# Fitting an antibody Fv to a charged, largely helical site on GlmS

This site on glutamine--fructose-6-phosphate aminotransferase (GlmS) from Sulfurisphaera tokodaii poses a mixed chemical problem. Its helices present tyrosine rings and a methionine beside polar amides and arginine, while the adjoining loops carry further positive charge. A binder has to cover the nonpolar surfaces and also replace the hydrogen bonds that polar groups lose when water is displaced.

Target sequence: VIEEIKNAERVIVIGAGTSYHAGLYFSIELNRLGINSLPVIASEYYNVRSKKGDLVFAISQSGETIDVLQGIRMMRNSGAKIISLTNVIESAIARESDYKIYMRAGPEIGVAATKTFTTQLASILFILSVLKKENLKKMEK

Starting antibody Fv: VH: EVQLVQSGAEVKKPGATVKISCKVSGGTFSSYAIHWVQQAPGKGLEWMGRINPSGGSTYYNQKFKDKATITADKSTDTAYMELSSLRSEDTAVYFCARGTYSSWSAPDYFDYWGQGTLVTVSS VL: DIQMTQSPSSVSASVGDRVTITCKASQGIDSYVAWYQQKPGKAPKLLIYAADSLQSGVPSRFSGSGSGTDFTLTISSLQPEDFATYYCQQYDSYTFGGGTKVEIK

Backbone model:
Amino acid sequence: VIEEIKNAERVIVIGAGTSYHAGLYFSIELNRLGINSLPVIASEYYNVRSKKGDLVFAISQSGETIDVLQGIRMMRNSGAKIISLTNVIESAIARESDYKIYMRAGPEIGVAATKTFTTQLASILFILSVLKKENLKKMEK
Amino acid sequence: EVQLVQSGAEVKKPGATVKISCKVSGGTFSSYAIHWVQQAPGKGLEWMGRINPSGGSTYYNQKFKDKATITADKSTDTAYMELSSLRSEDTAVYFCARGTYSSWSAPDYFDYWGQGTLVTVSS
Amino acid sequence: DIQMTQSPSSVSASVGDRVTITCKASQGIDSYVAWYQQKPGKAPKLLIYAADSLQSGVPSRFSGSGSGTDFTLTISSLQPEDFATYYCQQYDSYTFGGGTKVEIK
Repeated sequence: VIEEIKNAERVIVIGAGTSYHAGLYFSIELNRLGINSLPVIASEYYNVRSKKGDLVFAISQSGETIDVLQGIRMMRNSGAKIISLTNVIESAIARESDYKIYMRAGPEIGVAATKTFTTQLASILFILSVLKKENLKKMEK
Repeated sequence: EVQLVQSGAEVKKPGATVKISCKVSGGTFSSYAIHWVQQAPGKGLEWMGRINPSGGSTYYNQKFKDKATITADKSTDTAYMELSSLRSEDTAVYFCARGTYSSWSAPDYFDYWGQGTLVTVSS
Repeated sequence: DIQMTQSPSSVSASVGDRVTITCKASQGIDSYVAWYQQKPGKAPKLLIYAADSLQSGVPSRFSGSGSGTDFTLTISSLQPEDFATYYCQQYDSYTFGGGTKVEIK
């Protein structure tokens, strides 16, 4: 996943509701690291023309958010690669993704629904921390 | 298993109307646009138009906008194409095909096709 | 109006041959190209999407390449079941190439 983000020509981050806001934060921080990124409100996915070389980072706790699913289907039509960030193994979004990140493994019954944004943000912060470490190594050279 | 099953062959006189059905089984009908493609005898493929079944919005190839009317019935998972004022040059096989998402106007290819419906217009 | 110029219109080939079919778009269409196979009396079957992505269930002897305006479908080793007509399609606004009939030599 980290290598795909580093090698992408553009990282499109798609989400609905609170997932969009988590994605917006991620996209802003990617741009600050010099990684071209575009945040997309899932219901407006059709306003984005994807291209080969794009990486689509799809955020959906349930893995069943219809606008996100429609958006990744459209964007795959250009040959873009899809990374999903979900909490549900074998959800529609996960099954249709090239790479899958699961926010938590194991029994997360009940409590996970009330912590959706926090879990998404934690995953995003971990990804960003690894990218920042890689960027600092590059600067030391 | 997604299947698109079209209505049977039709023989019509010039000036008549024909309505071709395309029943979709498997998958969620409203999640995928339905497209229509003409293939005249011995000729290639030509896109005619599409419908987004969830909202009923349509988009037509300008060549066919006054010839074809595309509709959908979500209660029966069936798309329809009506051809009006038939002429001999409308003799062709007509295919329905499924897109990969339910866009109103975005790039899409066709992963599942109906078997085709031959419409013959003769006097 | 995006035209797709497909060539050749037909090719005569033997089992085991490498077959190359090309399509040229009248303007840039990125990678929004699909390739279909059609046998007589049958519906088209999707082979390739996004110019070079192989559809599930399609044998690996089929491959696509190209971007922008020039696109190629290659059959690396022709099999008896591959004798058919092949169409490219740009799916930015849905125009098909004229088709290429692959026939037994």

All structures and outcomes here are computed from models of the interface rather than measured. Numbering is sequential along each chain, and binder residues are marked VH or VL.

In the starting design, which serves as the first lead, CDR-H3 lies against target Y45, Y46 and M74 and hydrogen bonds to target Q70 and N77. VL aspartates pair with target R49 and K52.

## 1. VH Y32→D and Y101→W

With VH Y32→D in CDR-H1 and VH Y101→W in CDR-H3, the variant is predicted to bind far worse than the starting design, which remains the current lead. Originally, VH Y32 rests against target R73 and hydrogen bonds to it, while VH Y101 contacts target Y45, R73 and M74. The variant cannot be placed reliably, so its new contacts are unknown. Aspartate may lack the surface to support the arginine, or tryptophan may be too bulky, but the two effects cannot be separated.

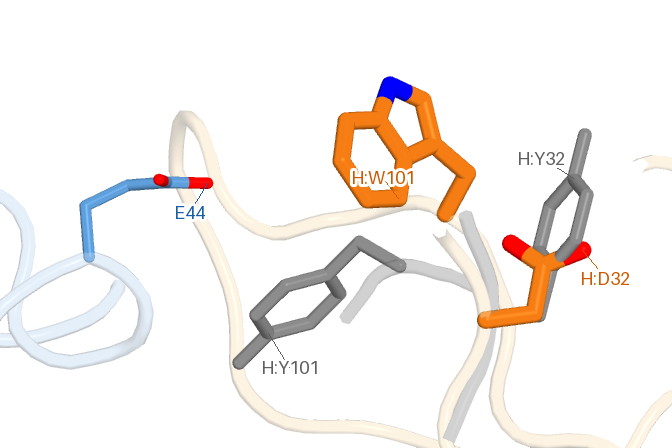
VH Y32→D and Y101→W near target E44, with the old binder overlaid on the new pose, old side chains in gray, new ones in orange and the target in blue. Dashes in these pictures mark polar contacts in a single prediction; the description keeps to bonds found in a majority of the models.

## 2. VH S103→G and S105→T

The CDR-H3 substitutions VH S103→G and S105→T give better predicted binding, and this variant becomes the current lead. VH S103 only grazes target Y45, whereas the glycine backbone hydrogen bonds to target Y45 and Q70. VH position 105 has no lasting contact in either form, and the bond from VH D108 to target N77 disappears. Glycine's conformational freedom plausibly brings the backbone closer, although the threonine may also contribute.

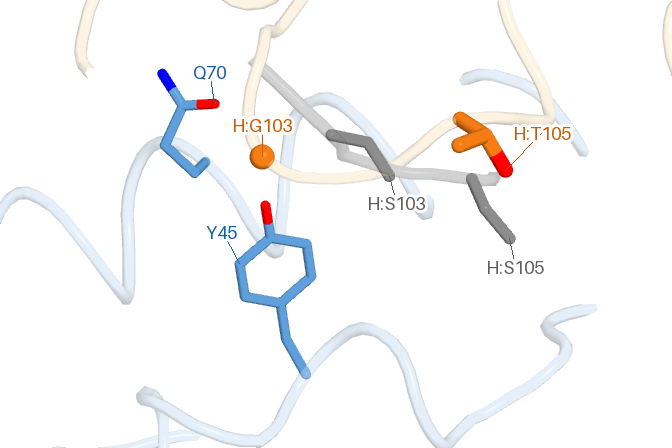
VH S103→G and S105→T, with target Y45 and Q70.

## 3. VH A33→T and T105→S

Combining VH A33→T in CDR-H1 with the reversion VH T105→S makes predicted binding worse, and neither is kept. VH position 33 has no steady partner before or after, and the restored serine merely brushes target Y46. VH D108 regains its bond to target N77, but VH P107 loses its packing against target M74. The lost nonpolar contact may matter more than the recovered bond, and either substitution could be responsible.

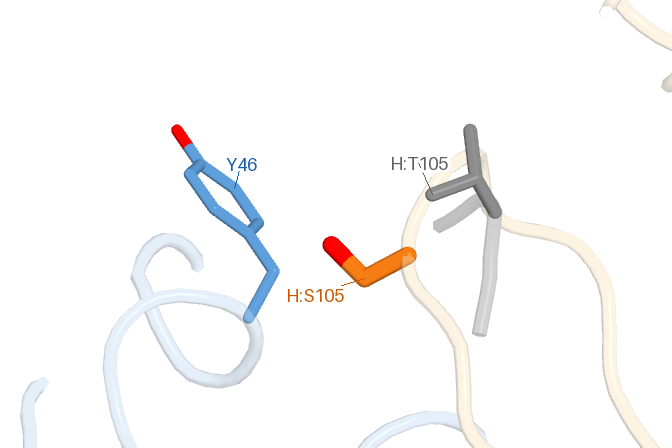
VH T105→S beside target Y46.

## 4. VH S31→N and W104→Y

A variant carrying VH S31→N in CDR-H1 and VH W104→Y in CDR-H3 is predicted to bind about as well as the current lead, which is retained. VH position 31 bonds to target Q70 through its backbone, an interaction that asparagine preserves. Tyrosine likewise takes over tryptophan's packing against target Y46. Elsewhere, VH Y101 loses its contact with target R73 and VH S102 its backbone bond to target Q70, without evident net cost.

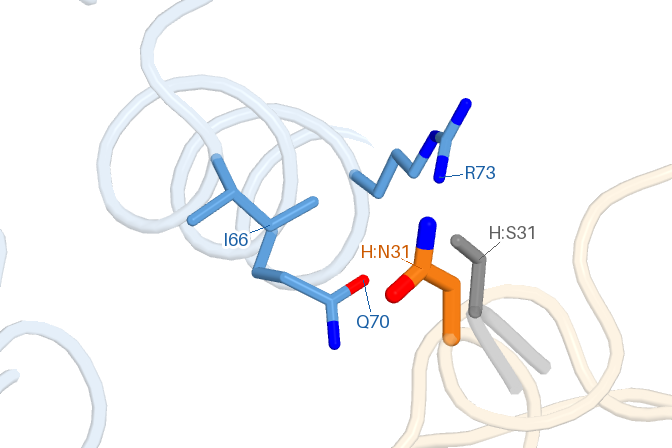
VH S31→N, with target I66, Q70 and R73.

## 5. VH W104→Y and A106→S

Pairing VH W104→Y with VH A106→S, also in CDR-H3, leaves predicted binding essentially unchanged, so the current lead stands. The smaller ring again lies against target Y46, suggesting that this surface does not need the full indole. VH A106 makes only glancing contact with target M74, and serine makes no steady contact, so there is probably little to lose.

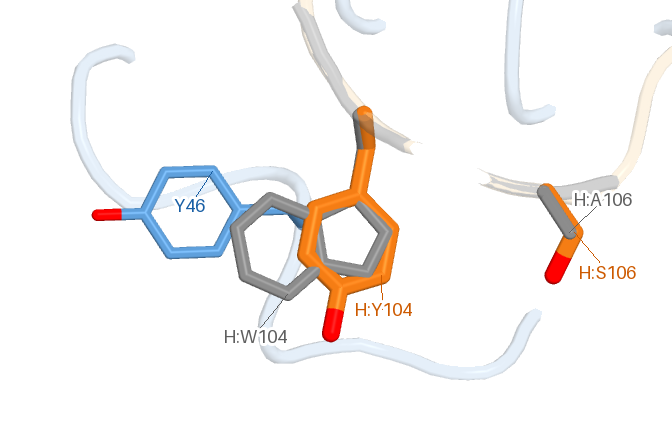
VH W104→Y and A106→S, with target Y46.

## 6. VH S102→T

The single CDR-H3 substitution VH S102→T is predicted to bind worse and is set aside. In the current lead, the serine bonds to target Q70 through its backbone. Threonine keeps that bond and adds side-chain hydrogen bonds to target Y45 and Q70, so the contacts do not explain the decline. Its branched side chain may strain the loop, offsetting whatever the added bonds provide.

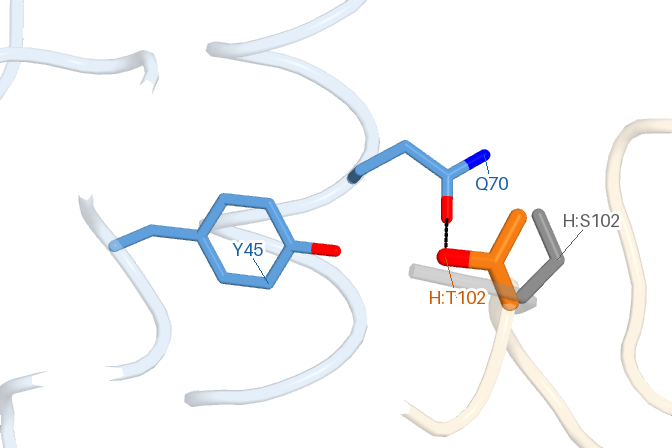
VH S102→T, with target Y45 and Q70.

## 7. VH W104→Y with VL G28→S and S93→D

Together, VH W104→Y, VL G28→S in CDR-L1 and VL S93→D in CDR-L3 yield slightly better predicted binding, and all three enter the current lead. Tyrosine maintains the aromatic contact with target Y46. Neither VL position engages the target steadily before or after, although VL A50 now settles against target S78. Because the earlier variants with VH Y104 show no gain, the VL substitutions may help indirectly, perhaps through loop shape or added negative charge facing a basic site.

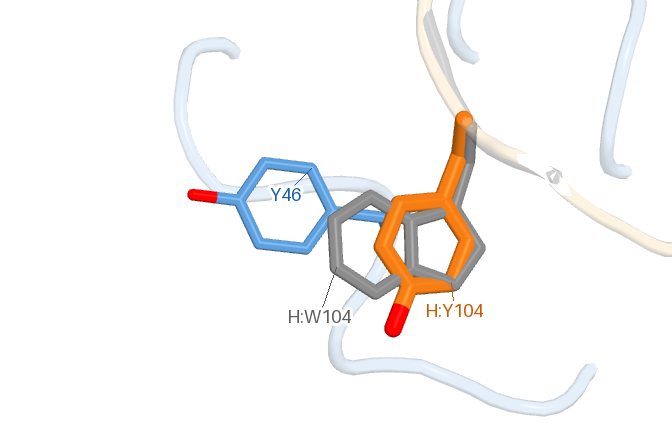
VH W104→Y beside target Y46.

## 8. VH Y59→S and A106→S

Predicted binding holds level when VH Y59→S in CDR-H2 accompanies VH A106→S, and neither is adopted. VH position 59 has no persistent target contact as either tyrosine or serine. At VH position 106 the faint contact with target M74 lapses, while VH S102 gains a hydrogen bond to target Q70. An aromatic ring outside the contact surface appears dispensable here.

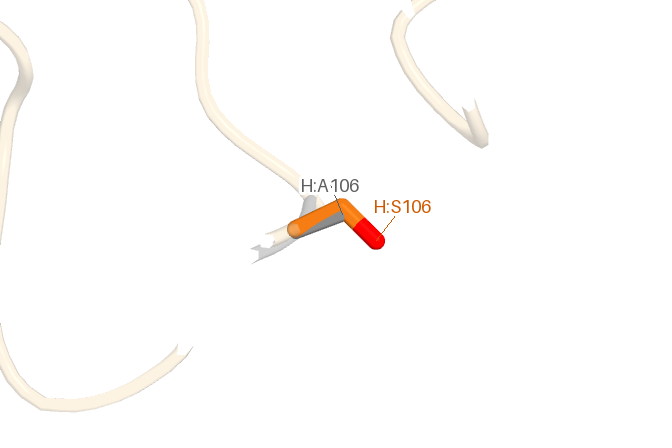
VH A106→S, with no target residue close enough to be drawn.

## 9. VH Y59→S and A106→S with VL S28→G

VH Y59→S and A106→S, now joined by the reversion VL S28→G, make no appreciable difference to predicted binding, and the current lead stays. None of the new residues holds a target contact, and of the old ones only VH A106 skims target M74. VH S102 again gains its bond to target Q70. Packing is lost between VH Y101 and target R73, VL Y32 and target N77, and VL A50 and target S78, which suggests that the interface tolerates some rearrangement.

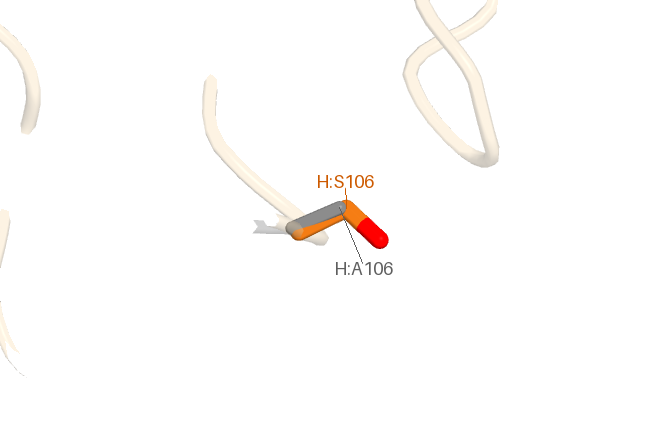
The region of VH A106→S, with no target residue within drawing range.

## 10. VL S53→D

With VL S53→D alone in CDR-L2, the variant is predicted to bind much like the current lead and is not carried forward. Serine scarcely reaches target K52, whereas aspartate forms a salt bridge with it, and VL S31 gains a bond to the backbone of target S78. The lysine already has a partner in VL D52, so another carboxylate may add little once the cost of shedding water is paid.

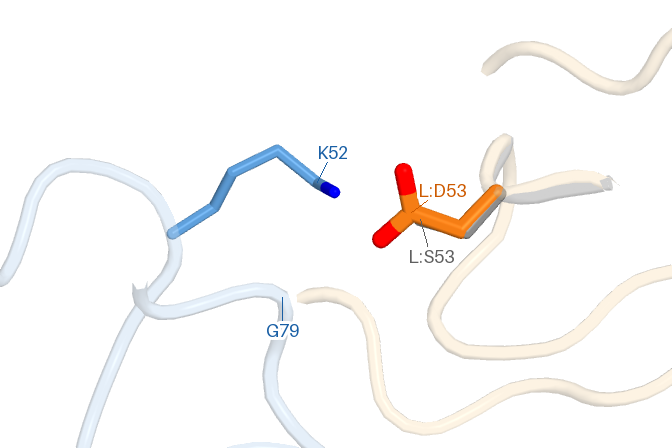
VL S53→D, with target K52 and G79.

## 11. VH A106→S with VL S28→G

The combination of VH A106→S and VL S28→G is neutral for predicted binding, leaving the current lead in place. Serine, like alanine, lightly touches target M74, and VL position 28 remains without a steady partner. VL Y32 loses its packing against target N77. The tolerated reversion argues against VL S28 being the sole source of the gain in variant 7.

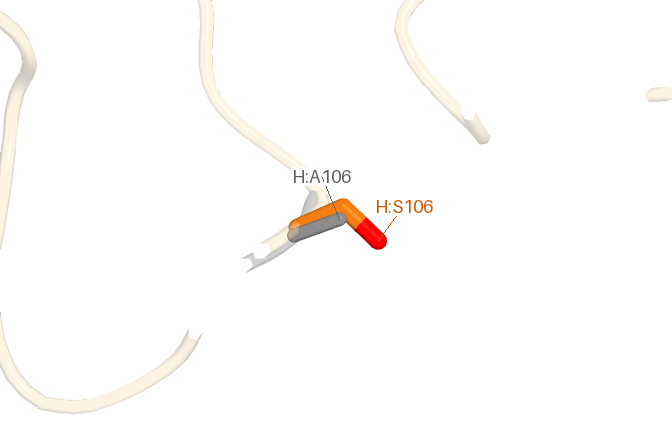
VH A106→S in close-up, with no target residue near enough to show.

## 12. VH A106→S

On its own, VH A106→S is predicted to bind neither better nor worse, and alanine is retained. The marginal contact with target M74 persists. VH Y101 and VL Y32 lose their packing against target R73 and N77, respectively, and VH G103 loses its backbone bond to target Q70. This isolated substitution agrees with the combined ones in indicating that either small residue suits VH position 106.

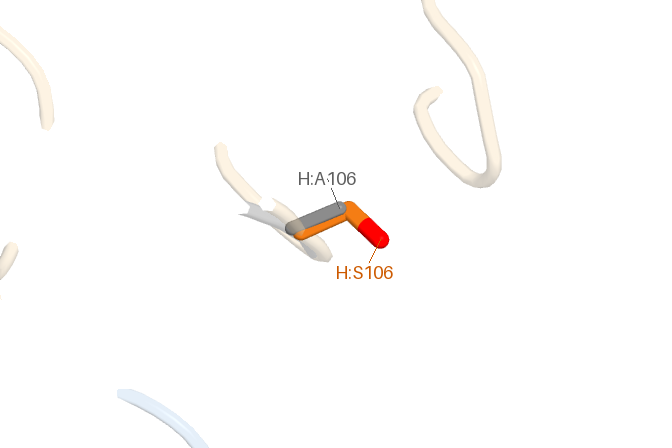
VH A106→S, with the target too distant to be drawn.

## 13. VH T105→K with VL S53→D

Introducing VH T105→K alongside VL S53→D produces a variant predicted to bind slightly better, which becomes the current lead. The aspartate again replaces a glancing contact with a salt bridge to target K52. Neither threonine nor lysine at VH position 105 contacts the target steadily. Since VL S53→D alone is neutral, the gain presumably involves the lysine or the combination, although the contacts do not reveal how.

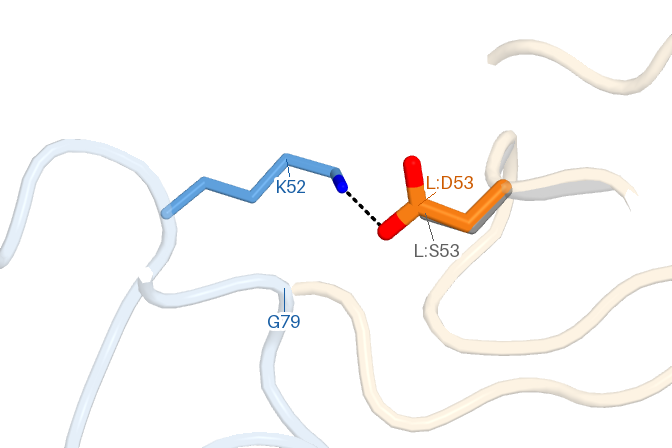
VL S53→D beside target K52 and G79.

## 14. VH T100→L

The CDR-H3 substitution VH T100→L makes predicted binding far worse, and threonine is kept. Its hydroxyl hydrogen bonds to target N77, whereas the leucine variant has no dependable modelled placement. Leucine is larger and cannot form that side-chain bond, so it may both crowd the site and leave the amide short of a partner.

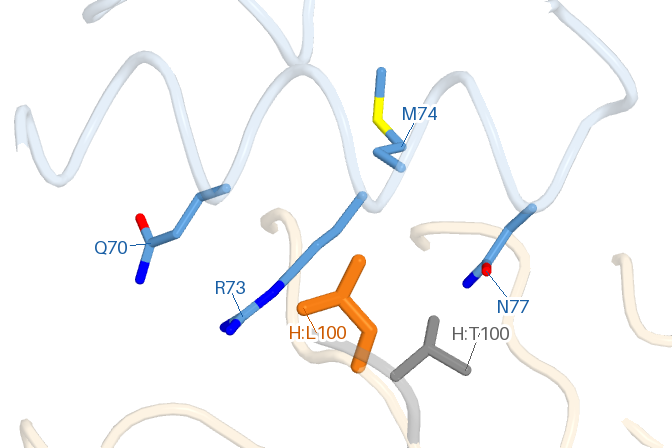
VH T100→L, with target Q70, R73, M74 and N77.

## The resulting design and what the site favors

The best design is variant 13: VH: EVQLVQSGAEVKKPGATVKISCKVSGGTFSSYAIHWVQQAPGKGLEWMGRINPSGGSTYYNQKFKDKATITADKSTDTAYMELSSLRSEDTAVYFCARGTYSGYKAPDYFDYWGQGTLVTVSS VL: DIQMTQSPSSVSASVGDRVTITCKASQSIDSYVAWYQQKPGKAPKLLIYAADDLQSGVPSRFSGSGSGTDFTLTISSLQPEDFATYYCQQYDDYTFGGGTKVEIK

It carries VH S103→G, W104→Y and S105→K with VL G28→S, S53→D and S93→D. Its interface is modelled with confidence, and it is predicted to bind far better than the starting design.

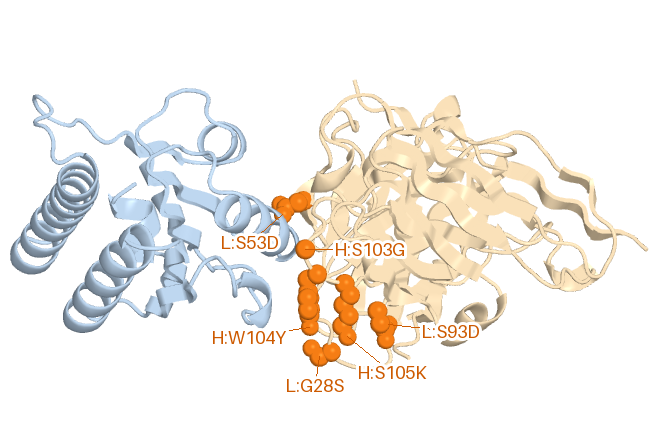
The whole final complex, with the target in pale blue, the binder in pale orange and side chains that differ from the start as orange spheres.

The predictions favor aromatic cover over the helices: VH Y32 against target R73, VH Y101 across target Y45, R73 and M74, and either tyrosine or tryptophan at VH position 104 against target Y46. They also favor compact residues near the target amides, with VH T100 bonding to target N77 and VH S102 to target Q70. Glycine at VH position 103 belongs to the clearest single step forward, although its backbone bonds do not persist in the final model. VH P107, VH Y109, VL Y32 and VL Y91 complete the surroundings of target N77.

Along the basic loop, the favored design places VL D30 and D92 against target R49, and VL D52 and D53 against target K52. VH positions 31, 59 and 106 tolerate the substitutions tried. The predictions disfavor leucine at VH position 100, threonine at VH position 102, VH Y32→D together with Y101→W, and VH A33→T together with T105→S. At this site, an added hydrogen bond or salt bridge does not by itself ensure better predicted binding.